# A minibinder against an alphaproteobacterial endonuclease

Target endonuclease: MFFFVGRYFTYMLASACNGTLYVGVTNDLERRVWEHRNGYIKGFTSRYGVCRLVWFEVHDDISETILREKRIKRWRRDWKKALIEEDNPHWADLYPDLVPGESAAPERLSARRPSQG

Starting binder, 65 residues: MKIEIIKDGIQIFIDIRDDGSYNFDIPISEKLLGAFDFEQDDSLSDKENFEEHIKIVEEFAKELQ

The predicted pose of the binder on its target:
């Protein structure tokens, strides 16, 4: 079982490689992405397919997390693309790596902020 | 530059960059805090893209209520 204790997440969803992006914040990344993928946040994200988890970053502090999201959401699209492609050059869906029992490569989960104590 | 639109009690902020690109920010729900940066449809004008994107965001904001 893999989990992040007492953590906050800034994350990006994409509709496709180089598609529509959504930038958000959560304290429960697996559940939040599941909600997007399964239409629990009704109709909209499933209609437009903005459900692929392409990037996330872990923080200890909610204020840091919110500040990071505020910065990223205002970035030019090319900057968001560069951030995603630093560790995920093919825009692979990272959601399976969050699900317990997955044997996916750990390096996807050690993206930008792996040093959480 | 940030522009505010309020429709049917739903607050939407539009962040417009110096190059005319934009994203939408919907700060209304503790359950979902985030922003959209839409892929542009090259077959549509800038005005047509914007009109479509604001319609999408308005529908999304209603789903959050």
């Amino acid at each position: 079982m893999f989990f992040f204790v007492g953590r906050y997440f800034t994350y990006m969803l994409a509709s496709a490689c180089n598609g529509t992006l959504y930038v958000g914040v959560t304290n429960d990344l697996e559940r939040r992405v599941w909600e997007h993928r399964n239409g629990y946040i009704k109709g909209f994200t499933s209609r437009y397919g903005v459900c692929r988890l392409v990037w996330f970053e872990v923080h200890d502090d909610i204020s840091e997390t919110i500040l990071r999201e505020k910065r990223i959401k205002r970035w030019r699209r090319d900057w968001k693309k560069a951030l995603i492609e630093e560790d995920n050059p093919h825009w692979a869906d990272l959601y399976p790596d969050l699900v317990p029992g997955e044997s996916a490569a750990p390096e996807r989960l050690s993206a930008r902020r792996p040093s959480q104590g | 530059m940030k522009i505010e639109i309020i429709k049917d009690g739903i607050q939407i902020f539009i962040d417009i960059r110096d190059d005319g690109s934009y994203n939408f920010d919907i700060p209304i729900s503790e359950k979902l805090l985030g922003a959209f940066d839409f892929e542009q449809d090259d077959s549509l004008s800038d005005k047509e893209n914007f009109e479509e994107h604001i319609k999408i965001v308005e529908e999304f904001a209603k789903e959050l209520q």

The site on the target comprised a strand (L21 to V23, and V25), the loop before it, an aromatic region (Y40, F44, Y48) and a basic stretch (K73, R74, R76, R77, K80). All structures and binding effects here are model predictions, and experiments might show otherwise. The starting binder, which served as the first running best, could not be placed on the target with confidence.

## The binder's fourth strand and its neighbours

The first mutant, D37N, removed a negative charge from the binder's fourth strand, where the aspartate had no reliable contacts. Relative to the running best, predicted binding deteriorated. The mutant could not be placed reliably either, so no contact explained the difference, and it was dropped.

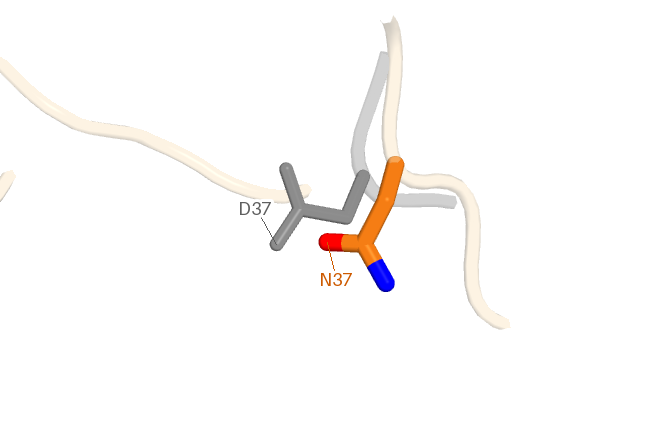
D37N, with the old binder laid onto the new pose: the old side chain is gray and the new one orange, and no target residue (blue in these close-ups) is near enough to draw. In every panel, a dashed line is a polar contact in that particular model; only those that persist from model to model count as bonds in the text.

A35S, in the same strand, came with E63A in the helix; neither old residue had known contacts. With both applied, binding was expected to strengthen, and this became the running best. A defined pose emerged: S35 paired backbone to backbone with target V23 and lay against target K73, while A63 rested on target I41. The binder thus appeared to extend the target's sheet, though neither mutation could be credited alone.

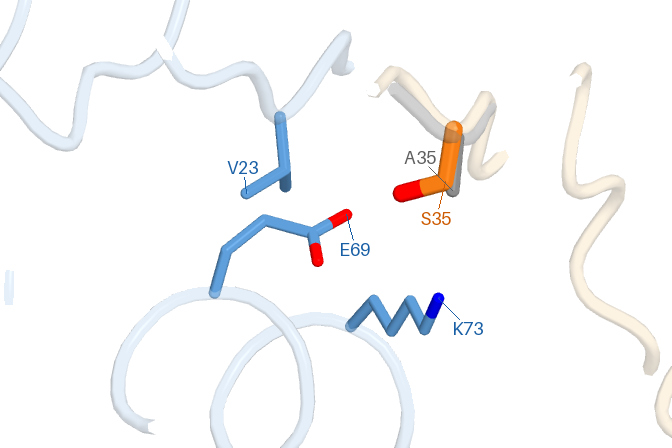
A35S with target V23, E69 and K73.

K31L replaced a binder loop lysine that only grazed target V25. After it, the binder likely bound as before. L31 contacted target I62 and its backbone hydrogen-bonded to target R32, but these apparently added little, and K31 stayed.

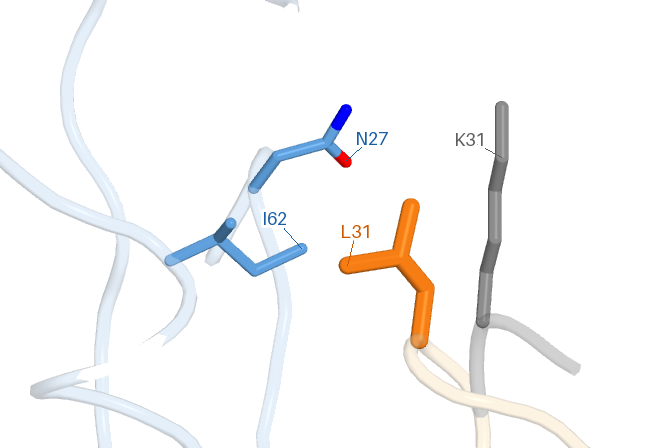
K31L with target N27 and I62.

D37S and F60Y were tried together. Binder D37 had paired its backbone with target L21 and formed salt bridges with target R77 and K80; F60, in the helix, had nestled among target Y22, H36, I41 and F44. This mutant's computed binding was weaker than that of the running best, and it was set aside. Its pose became uncertain. Losing the acid or adding a hydroxyl to an enclosed ring could each have been responsible.

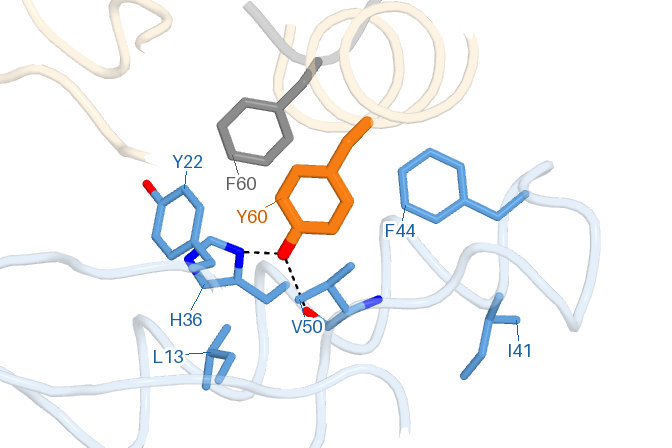
F60Y with target L13, Y22, H36, I41, F44 and V50.

## Around the target's aromatic region

L64R changed a binder helix residue that had leaned on target Y40. The model estimated that it boosted binding, making it the running best. R64 itself held no lasting contact, but binder D15 gained a salt bridge to target R74, L32 reached target I66, and F60 met target Y40. The benefit may have come from a small resettling of the whole binder.

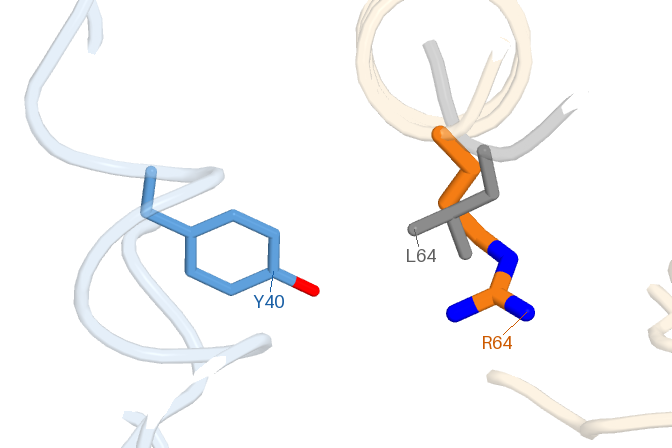
L64R with target Y40.

F36L shrank a fourth-strand residue that had rested on target Y22. Compared with the running best, modelled binding declined, so F36 stayed. L36 touched target Y22 and F44, and binder F38 also reached target F44, but the new contacts of L32 and F60 disappeared. The flat ring probably seated the binder better than leucine did.

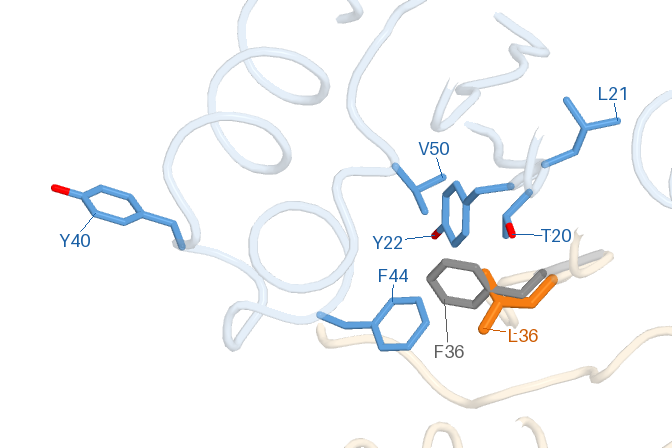
F36L with target T20, L21, Y22, Y40, F44 and V50.

## The binder's loops and sheet

I28R and E39L altered two binder loops. I28 had brushed target Y22 and R32, while E39 had touched target G19 and hydrogen-bonded through its backbone to target T20. With this pair, binding was expected to weaken sharply, and it was discarded. L39 kept those contacts and added target R77; R28 reached target I66 as binder L32 lost it. Arginine may have displaced that leucine, but the two mutations were not separated.

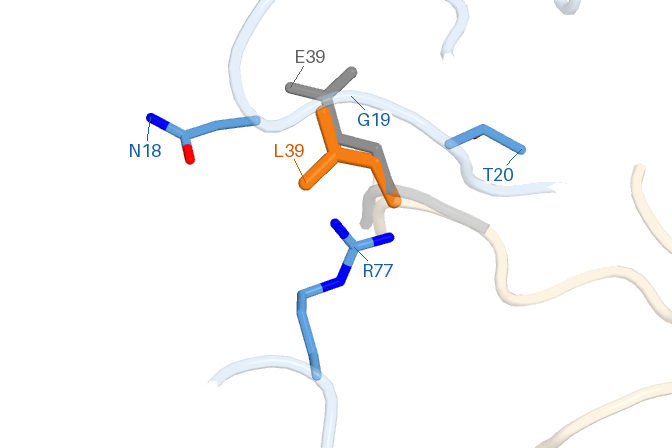
E39L with target N18, G19, T20 and R77.

K2Y replaced a lysine in the binder's first strand that had sat near target R74, positive beside positive. The binder was then predicted to bind tighter, and the mutation was carried forward. Y2 made only glancing contact with that arginine, so relief of repulsion was the likelier explanation.

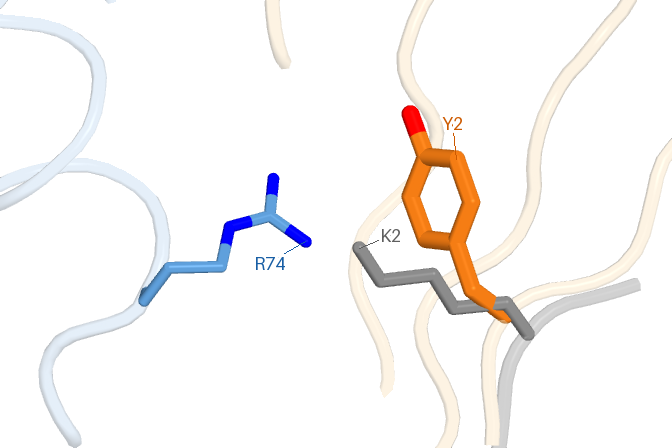
K2Y with target R74.

D15A came with F36V. Binder D15, in the second strand, had formed a salt bridge with target R74, and F36 by now lay against target Y22, F44 and V50. Computed binding was far weaker than that of the running best, and neither mutation was kept. No dependable pose remained. Valine probably underfilled the ring's space, though the lost charge pair may also have mattered.

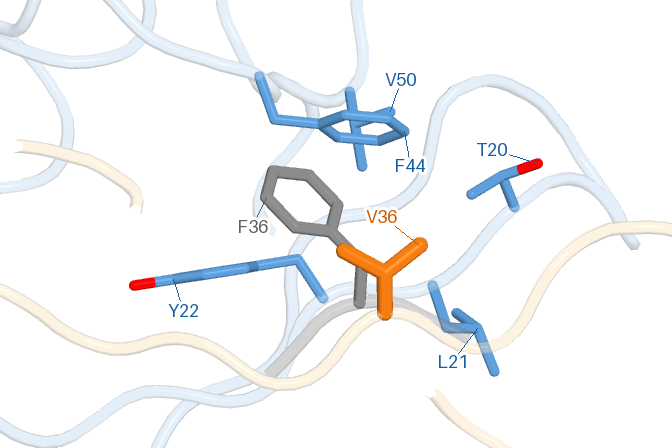
F36V with target T20, L21, Y22, F44 and V50.

D25G and F36M changed the same phenylalanine and a third-strand aspartate that had bridged to target K73 and R74. The model estimated that they greatly diminished binding, and both were dropped. Again the binder could not be placed. Flexible methionine may have been a poor substitute for the ring, while glycine removed a charge and could have loosened the strand.

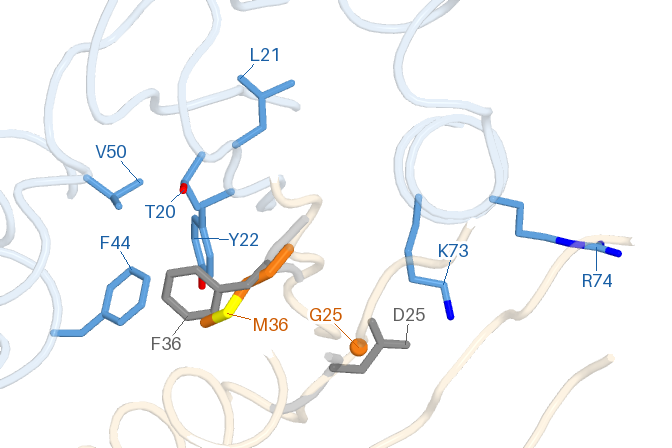
F36M and D25G with target T20, L21, Y22, F44, V50, K73 and R74.

I28E was paired with the reversion R64L. Binder I28 had skimmed target Y22 and R32, and R64 now lay on target Y40 and hydrogen-bonded to it. Against the running best, predicted binding fell, and the mutant was not retained. Neither new residue held a stable contact. Binder L32 traded target I66 for target R32, to which the K31 backbone also bonded. The result fitted the earlier preference for arginine at 64, although I28E could have contributed.

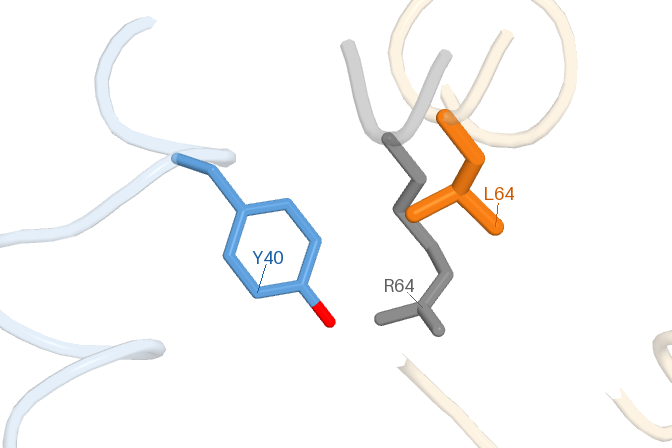
R64L with target Y40.

L33S and E39P sat at opposite ends of the fourth strand. Binder L33 had only lightly touched target V23, E69 and K73, and E39 still met target G19 and T20. With both in place, binding was expected to strengthen, giving a new running best. S33 hydrogen-bonded to target K73 and P39 fitted against target G19, T20 and R77, although binder R64 lost its hydrogen bond to target Y40. A polar partner for the lysine, a stiffer loop, or both could explain the gain.

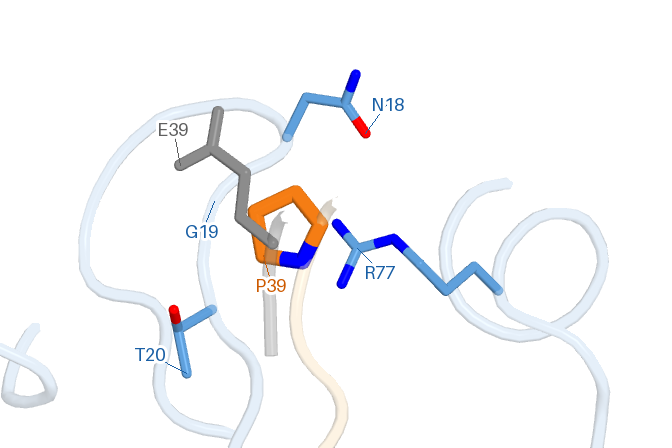
E39P with target N18, G19, T20 and R77.

S35W and P39Y introduced two large rings. Binder S35 had paired with target V23 beside target K73, and P39 had covered target G19, T20 and R77. Afterwards the binder was predicted to bind much more loosely, so both were rejected. The pose was no longer reliable. Crowding probably held the paired strands apart, though either ring could have caused it.

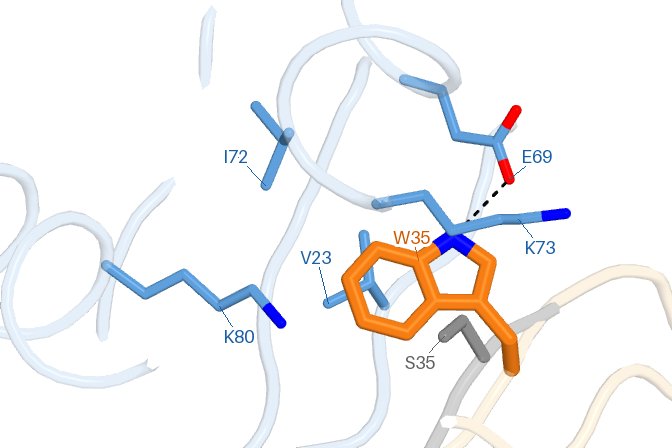
S35W with target V23, E69, I72, K73 and K80.

## The helix face and the interface rim

F60I replaced the binder ring that sat among target Y22, H36, I41 and F44. This mutant's modelled binding was much weaker than that of the running best, and F60 stayed. I60 touched only target F44 and Y48. Binder L32 also lost target V25 and I66, and S33 lost its bond to target K73, suggesting that an underfilled pocket shifted the whole binder.

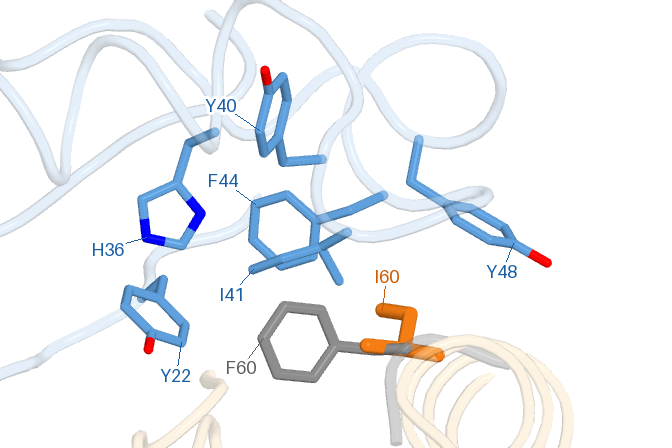
F60I with target Y22, H36, Y40, I41, F44 and Y48.

D19E and I28V were conservative mutations in binder loops. D19 had formed a salt bridge with target R76, and I28 had grazed target Y22. The model estimated that the pair reduced binding, and it was dropped. Both contacts survived, but the bond from binder S33 to target K73 did not. The local contacts offered no clear explanation.

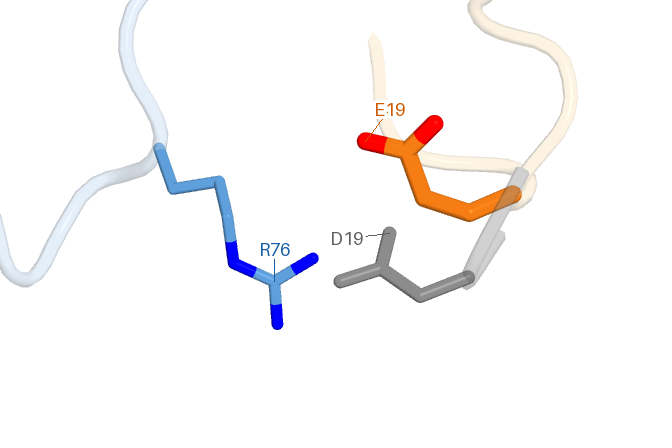
D19E with target R76.

F60K put a charged chain in place of the ring that contacted target Y22, H36, I41 and F44. Relative to the running best, predicted binding deteriorated severely, and the mutation was discarded. No trustworthy pose was found. Lysine probably both lost the ring's packing and brought a charge into a largely nonpolar pocket.

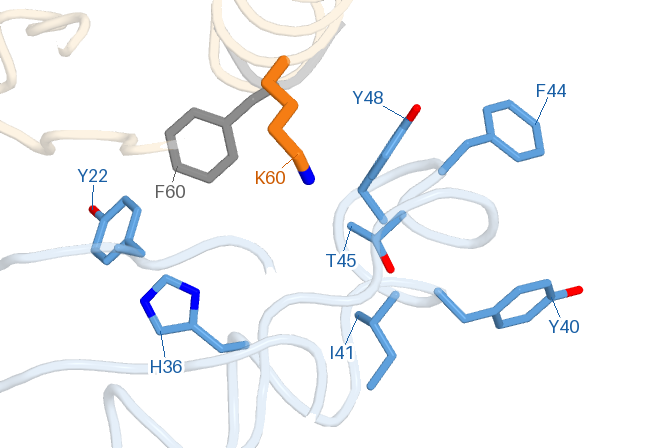
F60K with target Y22, H36, Y40, I41, F44, T45 and Y48.

N23W and G34D enlarged residues in the binder's third and fourth strands. N23 had barely reached target K73 and R74, and G34 had hardly met target Y22 and V23. With the two applied, binding was expected to strengthen, and this became the running best. W23 lay against target K73 and R74, while D34 hydrogen-bonded to target Y22 and formed a salt bridge with target R32. Binder K31 gained target I66, R64 gained target I41, and the S35 contact with the target V23 backbone gained a hydrogen bond. Together these apparently outweighed losses that included the bridge from binder D15 to target R74, though each mutation's share was unknown.

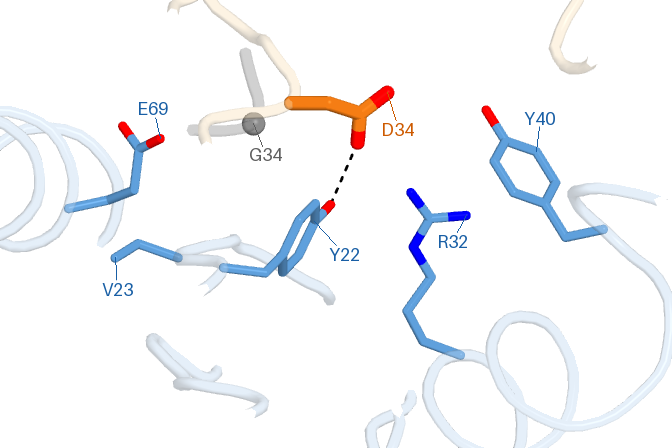
G34D with target Y22, V23, R32, Y40 and E69.

## The resulting interface

That mutant was the best overall, with a confident pose and far better predicted binding than the start. It carried K2Y, N23W, L33S, G34D, A35S, E39P, E63A and L64R.

Final binder: MYIEIIKDGIQIFIDIRDDGSYWFDIPISEKLSDSFDFPQDDSLSDKENFEEHIKIVEEFAKARQ

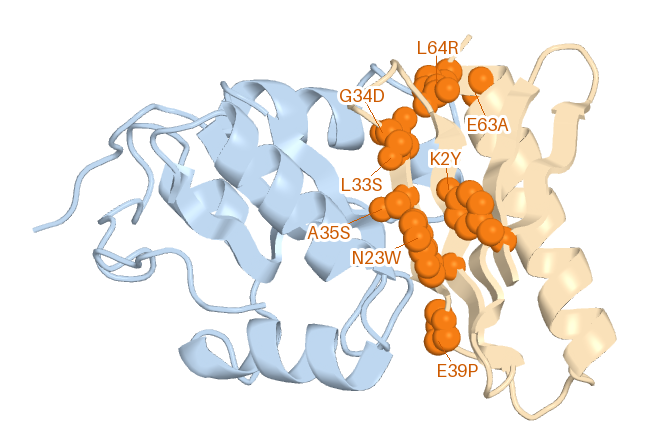
The final complex, with the target pale blue, the binder pale orange and side chains that differ from the start as orange spheres.

The predictions favor a binder strand paired with target L21 and V23 through positions 37 and 35. In the best design, a small serine sat at 35 and a proline at 39 met the target's loop; large rings at both were poorly tolerated.

On the target's aromatic side, the predictions favor phenylalanine at binder 36 and 60, against target Y22, I41 and F44. Every mutant replacing either fared worse, most directly shown by F36L, F60I and F60K. Binder I56 on target F44 and Y48, and E59 bridging to target R47, extended this face but were never varied. Arginine was preferred to leucine at 64.

Toward the target's basic residues, the predictions favor acids, hydrogen-bond partners and broad rings: binder D19 met target R76, D25, S33 and W23 met target K73, D34 met target R32, and D37 met target K80. Most of these were tested only alongside another mutation. The modelled results argue against removing such acids, placing lysine at binder 2 beside target R74, or giving up either of the two phenylalanines.